Client: The target is a bacterial ABC transporter ATP-binding protein: MSPHTSVLTLDEVSIEFGGITALDGVTFDVRAGQICGLIGPNGAGKTTLFNCITRIYQPSGGRITWKGDDLLKVRPHALASAGIARTFQNLALFGGMTVFENTMAGGSSVKGGKRQMRDRAWALIERLELVDVADHHAAGLPFGTLKRVELARALMSEPQLLLLDEPAGGLTHSEVKELGDLIVSLRDEFGFAALLVEHHMGLVLGISDHVVALDFGHKIFEGTPAEVKDNPAVVAAYLGRAA

The starting nanobody, numbered sequentially along its chain, is: QVQLQESGGGLVQAGGSLRLSCAASGRTIILLIMGWYRQAPGKEREFVATILSRGDTDYADSVKGRFTISRDNAKNTVYLQMNSLKPEDTAVYYCAAGSIFVPVESFYNPANIAYWGQGTQVTVSS

A model of the two together, with the target as the first chain:
């Protein structure tokens, strides 16, 4: 897939809840192999947008296209087979299951023999440096380790798009850098595109190829991390300016 | 993009031994199905050996018991130890790789191989 090819396109995506507009005409795309950051303050529409892409919410208007097809016709349970995986935030691991069992759960929608799925899971566990804890229950593991388990589970379906929902939560600055470096290395190895939601800019500025900024359900800017960092409208949105 | 570089080929007398190496770059061999094919003059490429991520191995009947495939994850390298070599083992040996996301059965069909090395000549004199 050419790095100039759009794989995910949002075109005038809108949604209202009880007369309150949560997204208002949001338009942008994600290109093959691109890490695209989606930023904005709390309440800007980032989670609502992810829920539209993951088909939890049906937009009131607009289109979402995935690899040339209408994503709005895809049911939530079919996302993994369509090549889209979401992880982090509210997609908690099964605490009573082992790291290996949690990883295997990510492959439940994938065609293949049980032996092939187990070999795939072990390869991901090894790649993500989880061998020492593979037979441990997920409950009680350090946050950094759990992030790696969540990545292993998400990668089991070999996604072409990875939705990263506030992956930096609970991590120190050094852990965020390590996670960012890991995400970039996995993208380089697997070739997936990524849409990364954060409201804190550190990870986004470190690893994104392109950034889209939302405020009050609108795209207020898009560009490189450097352009976004200094953009007056983006800065104003984060300072909580009422005007 | 995965790149594969073979080394260790050469001339050896029948009954001798040779070790081939395949260094991979662009992706860890942990995430690959790795193996070896060979092509004798005037013949099609034929499967020789494969190693899976967890170390399970498989061999063509013609080499079983004489050849051993192994890997070193730290060096991102796969090896083929060839013992008790015969003149009929003379061929260009190719490193081959596929994604762990492709069924392992596909590795036995050369048309399904995603990545090939440039090949290294092994010549066994009688």

Consultant: All structures here are models, and their effects on binding are computed rather than measured.

Client: Does the variant with I to Y at binder position 100 hold on to the target more tightly?

Consultant: Seemingly not; its predicted grip loosens. I100, in CDR3, rests against the target's helical residues R120 and A123. With tyrosine, the model finds no dependable placement for the binder. The ring may be too bulky for this spot. The starting design remains the current lead.

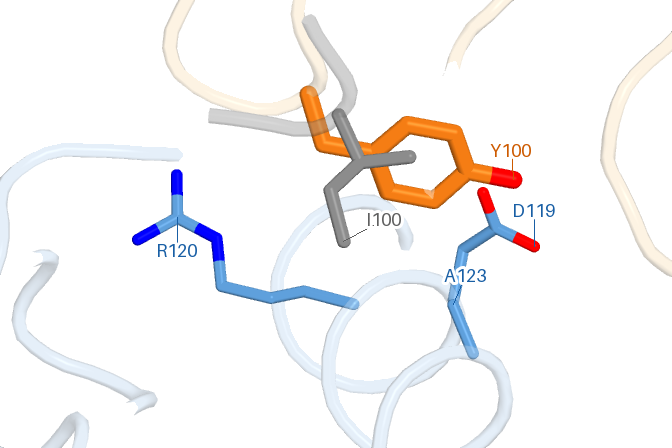
I to Y at position 100, laid onto the earlier design's pose near target D119, R120 and A123, with the old side chain gray, the new one orange and target residues blue. The close-ups each come from a single predicted structure, whose polar contacts are dashed; only those that persist from model to model count as bonds in the text.

Client: After the mutation R to V at position 54, does binding go down?

Consultant: Yes, it is predicted to go down. The binder's R54, in CDR2, lies against target W122, and arginine's long side chain is well suited to covering an aromatic ring. The valine variant has no reliable pose, so I can only infer that valine is too short to do the same.

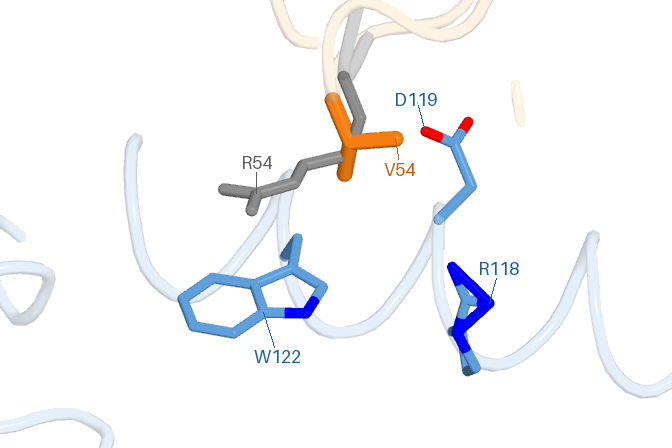
R to V at position 54, with target R118, D119 and W122.

Client: Does L to N at position 31 tend to improve or spoil binding?

Consultant: In the predictions, it tends to spoil it. L31, in the binder's CDR1, nestles among target A123, R127 and F190, which offer a methyl group, a long carbon stem and an aromatic ring. Where asparagine would sit is uncertain, but a polar amide is probably a poor match for those greasy surfaces.

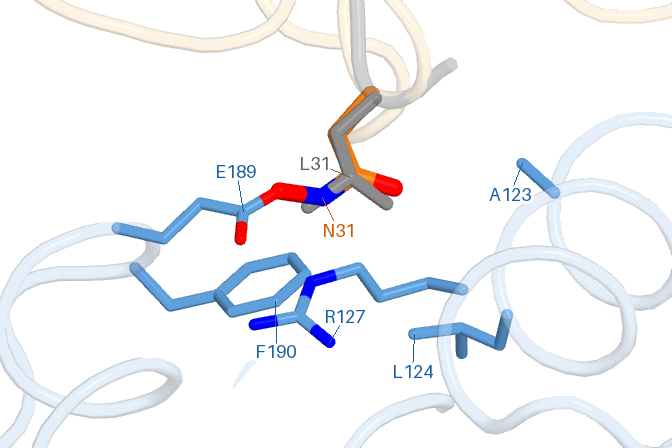
L to N at position 31, with target A123, L124, R127, E189 and F190.

Client: I'm curious whether I to F at position 30 leaves the target bound more firmly than the current lead does.

Consultant: No, less firmly, according to the model. This CDR1 isoleucine fits against A123, E126 and R127 on the target's helix. Phenylalanine is also hydrophobic, yet it yields no convincing complex. That suggests size and shape matter here too.

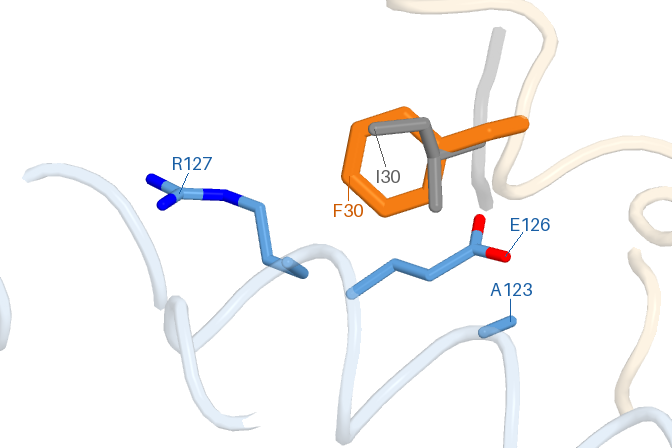
I to F at position 30, with target A123, E126 and R127.

Client: Does the variant with R to I at position 54 show enhanced affinity over the current lead?

Consultant: No, its predicted affinity is comparable. Isoleucine touches target W122 as arginine does, so the positive charge seems dispensable. Since valine fares worse and is only one carbon smaller, the position may need enough side chain to reach the ring. The current lead keeps R54.

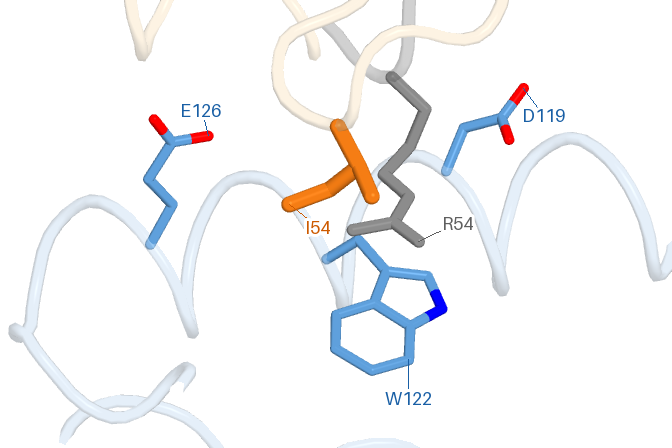
R to I at position 54, with target D119, W122 and E126.

Client: Does R to W at position 27 hurt binding?

Consultant: Yes, it is expected to hurt. The binder's R27, in CDR1, makes a hydrogen bond to the backbone of target E189. The tryptophan variant cannot be placed with confidence. Tryptophan can donate a hydrogen bond too, but its broad, rigid rings may hold the donor in the wrong place.

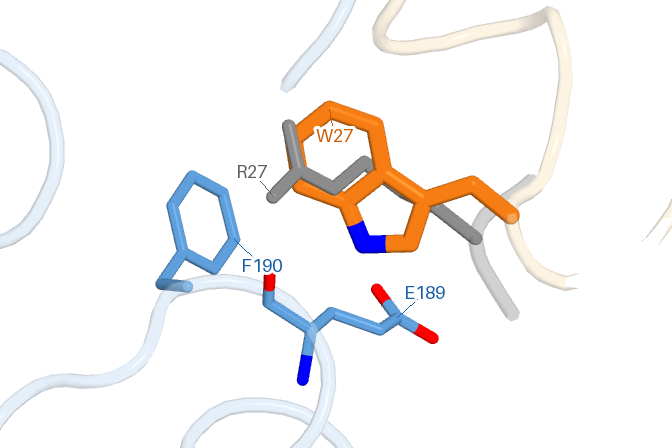
R to W at position 27, with target E189 and F190.

Client: Does the variant with R to Y at position 27 hold the target more tightly?

Consultant: Seemingly yes, and the predicted gain is large. Tyrosine keeps the hydrogen bond to the backbone of target E189 and also presses against that residue. Elsewhere, binder L31 gains contact with E189, and binder L52 with target D119. A single ring tipped with a hydroxyl plausibly combines packing and hydrogen bonding in a geometry that tryptophan cannot match. This variant becomes the current lead.

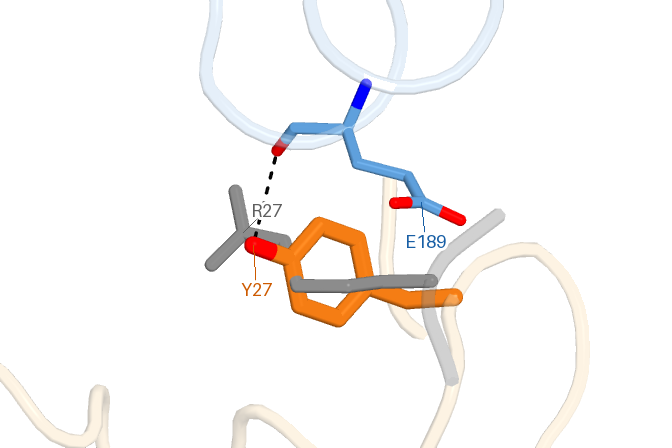
R to Y at position 27, with target E189.

Client: After Y to N at position 27, does binding go down?

Consultant: Yes, the computed binding goes down. Asparagine still touches target E189 and bonds to its backbone, so the local contacts do not explain the drop. Farther away, binder S53 and I100 both lose touch with target A123, which may mean the smaller residue lets the binder settle differently. Y27 stays.

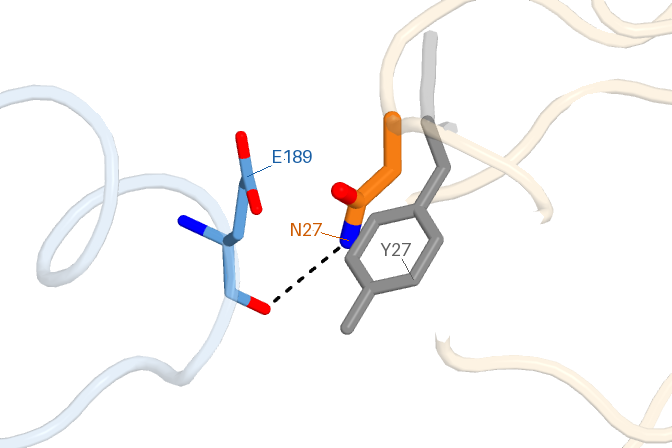
Y to N at position 27, with target E189.

Client: Does L to F at position 31 tend to improve binding or spoil it?

Consultant: It is predicted to spoil it badly. In the current lead, L31 is tucked against target R127, E189 and F190. With phenylalanine, no trustworthy arrangement emerges. Taken with the asparagine variant, this suggests a site that favors a nonpolar side chain but has little room for a ring.

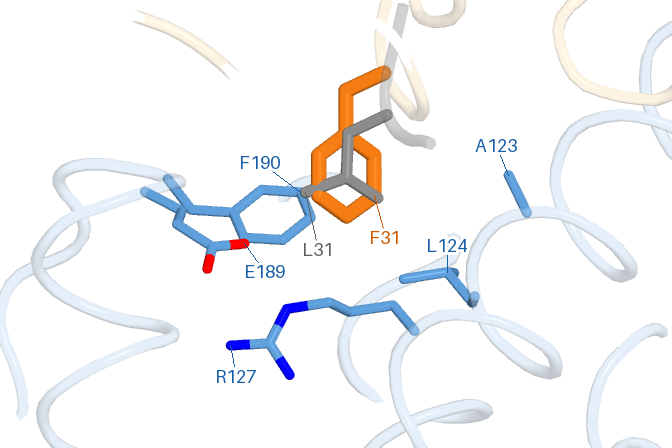
L to F at position 31, with target A123, L124, R127, E189 and F190.

Client: Does F to Y at position 101 leave the target bound more firmly than the current lead does?

Consultant: Yes, more firmly in the model. F101, in the binder's CDR3, lies against target R120, E158 and F190, and its backbone makes a hydrogen bond to R120. Tyrosine preserves all of that and adds a hydrogen bond to the backbone of target L155, presumably through its hydroxyl. Its own backbone also bonds to target Q116.

Nearby, binder I100 gains contact with target L124, while binder D56 loses a salt bridge to target R115. The likely benefit is a new polar anchor that costs no ring packing. This variant, carrying Y27 and Y101, is now the current lead.

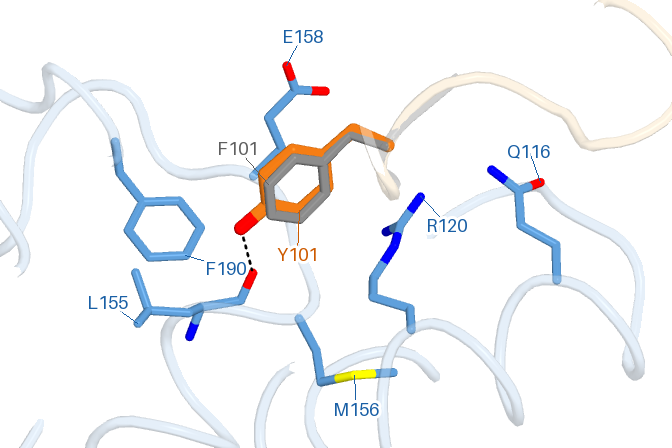
F to Y at position 101, with target Q116, R120, L155, M156, E158 and F190.

Client: Does the variant with V to L at position 102 show enhanced affinity over the current lead?

Consultant: No, the modelled affinity is comparable. This CDR3 position bonds to target Q116 through its backbone, which either residue can supply. The salt bridge between binder D56 and target R115 returns, but binder Y101 loses its backbone hydrogen bonds to target Q116 and R120. Those changes may offset each other. V102 stays.

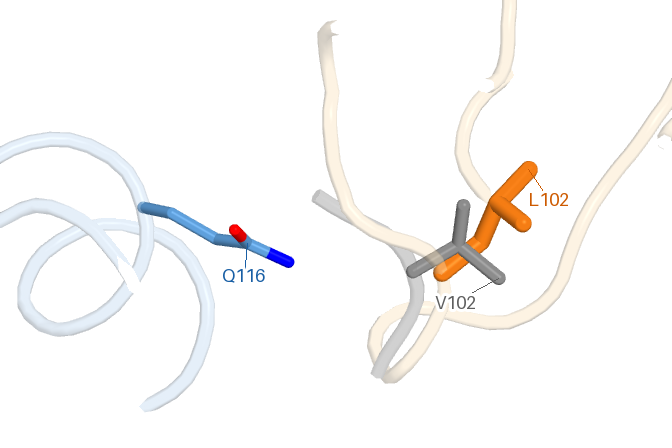
V to L at position 102, with target Q116.

Client: Does L to E at position 52 hurt binding?

Consultant: Yes, it hurts predicted binding severely. L52, in CDR2, leans on the target's oppositely charged R115 and D119. Glutamate forms a salt bridge with R115 but also brings its negative charge close to D119.

Binder S53 loses its backbone bond to D119 and its contact with target A123, and binder L31 parts from target E189, although binder P103 gains contact with target Q116. Repulsion and the disturbed contacts probably outweigh the salt bridge.

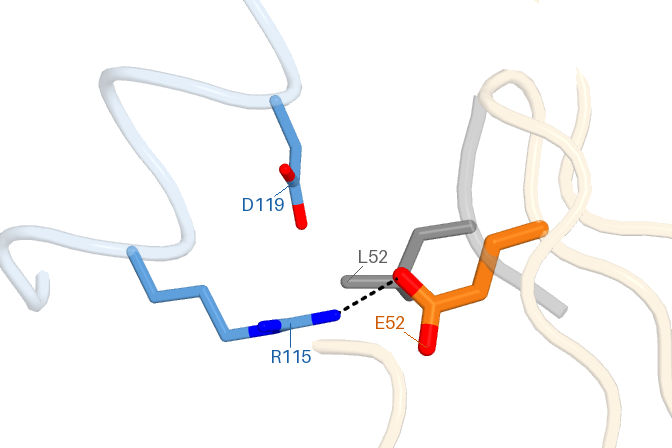
L to E at position 52, with target R115 and D119.

Client: Does the variant with Y to T at position 101 hold on more tightly?

Consultant: Seemingly not; its predicted grip loosens greatly, and the model cannot settle on a bound position. Threonine has a hydroxyl, but it is probably too short to reach the backbone of target L155, and it has no ring to spread across target R120, E158 and F190.

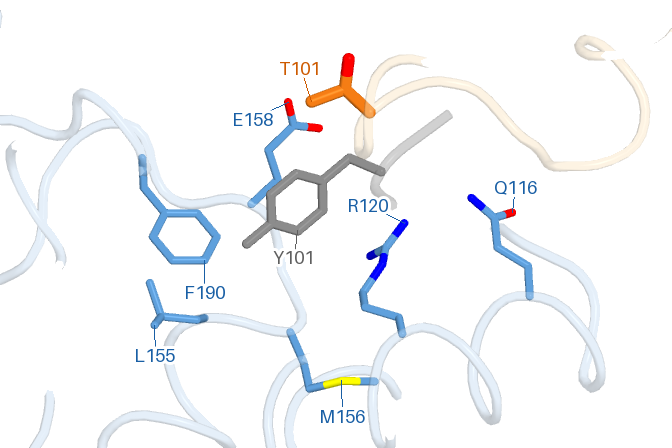
Y to T at position 101, laid onto the earlier design's pose, with target Q116, R120, L155, M156, E158 and F190.

Client: After S to R at position 53, does binding go down?

Consultant: Yes, it goes down sharply in the prediction. The binder's S53, in CDR2, makes hydrogen bonds to target D119 through both backbone and side chain, and sits against target A123. Arginine could in principle pair with aspartate, but this variant gives no credible pose. I infer that serine fits close to the helix, where a long side chain has no room.

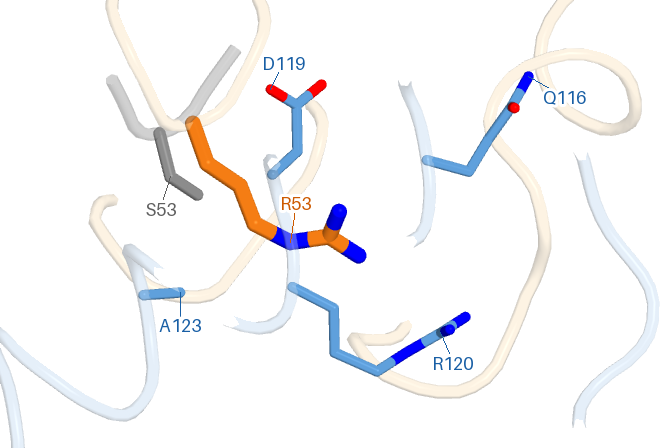
S to R at position 53, with target Q116, D119, R120 and A123.

Client: Which design comes out best overall?

Consultant: The one combining R to Y at position 27 with F to Y at position 101. Its predicted binding is far better than the starting design's, and its interface is modelled with moderate confidence.

Its sequence is: QVQLQESGGGLVQAGGSLRLSCAASGYTIILLIMGWYRQAPGKEREFVATILSRGDTDYADSVKGRFTISRDNAKNTVYLQMNSLKPEDTAVYYCAAGSIYVPVESFYNPANIAYWGQGTQVTVSS

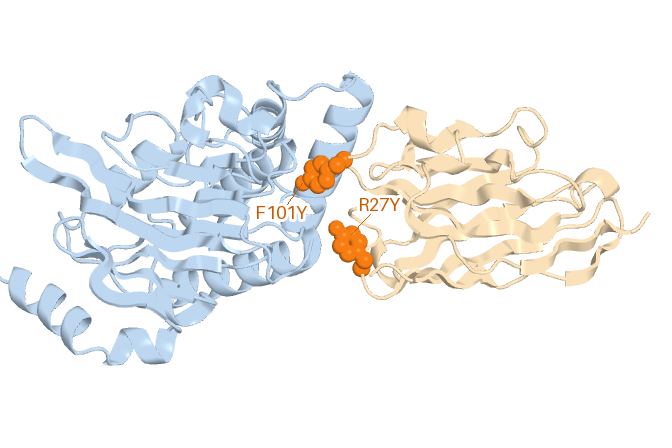
The whole final complex, with the target pale blue, the binder pale orange and the side chains that differ from the start as orange spheres.

Client: What does this target want from a binder?

Consultant: The predictions favor a binder that covers the target's helical surface from R115 to R127 and reaches L155, E158, E189 and F190. Tyrosine is preferred at binder positions 27 and 101, where it both packs and bonds to the target's backbone.

Around those anchors, they favor aliphatic side chains at binder I30, L31, L52 and I100, and a small hydrogen-bonding serine at 53, facing target D119. Position 54 accepts arginine or isoleucine against target W122. Position 102, which bonds through its backbone, accepts valine or leucine.

They disfavor aromatic rings at 30, 31 and 100, tryptophan at 27, asparagine at 27 or 31, and arginine at 53. They also argue against side chains as short as valine at 54 or threonine at 101, and against a negative charge at 52, beside the target's D119.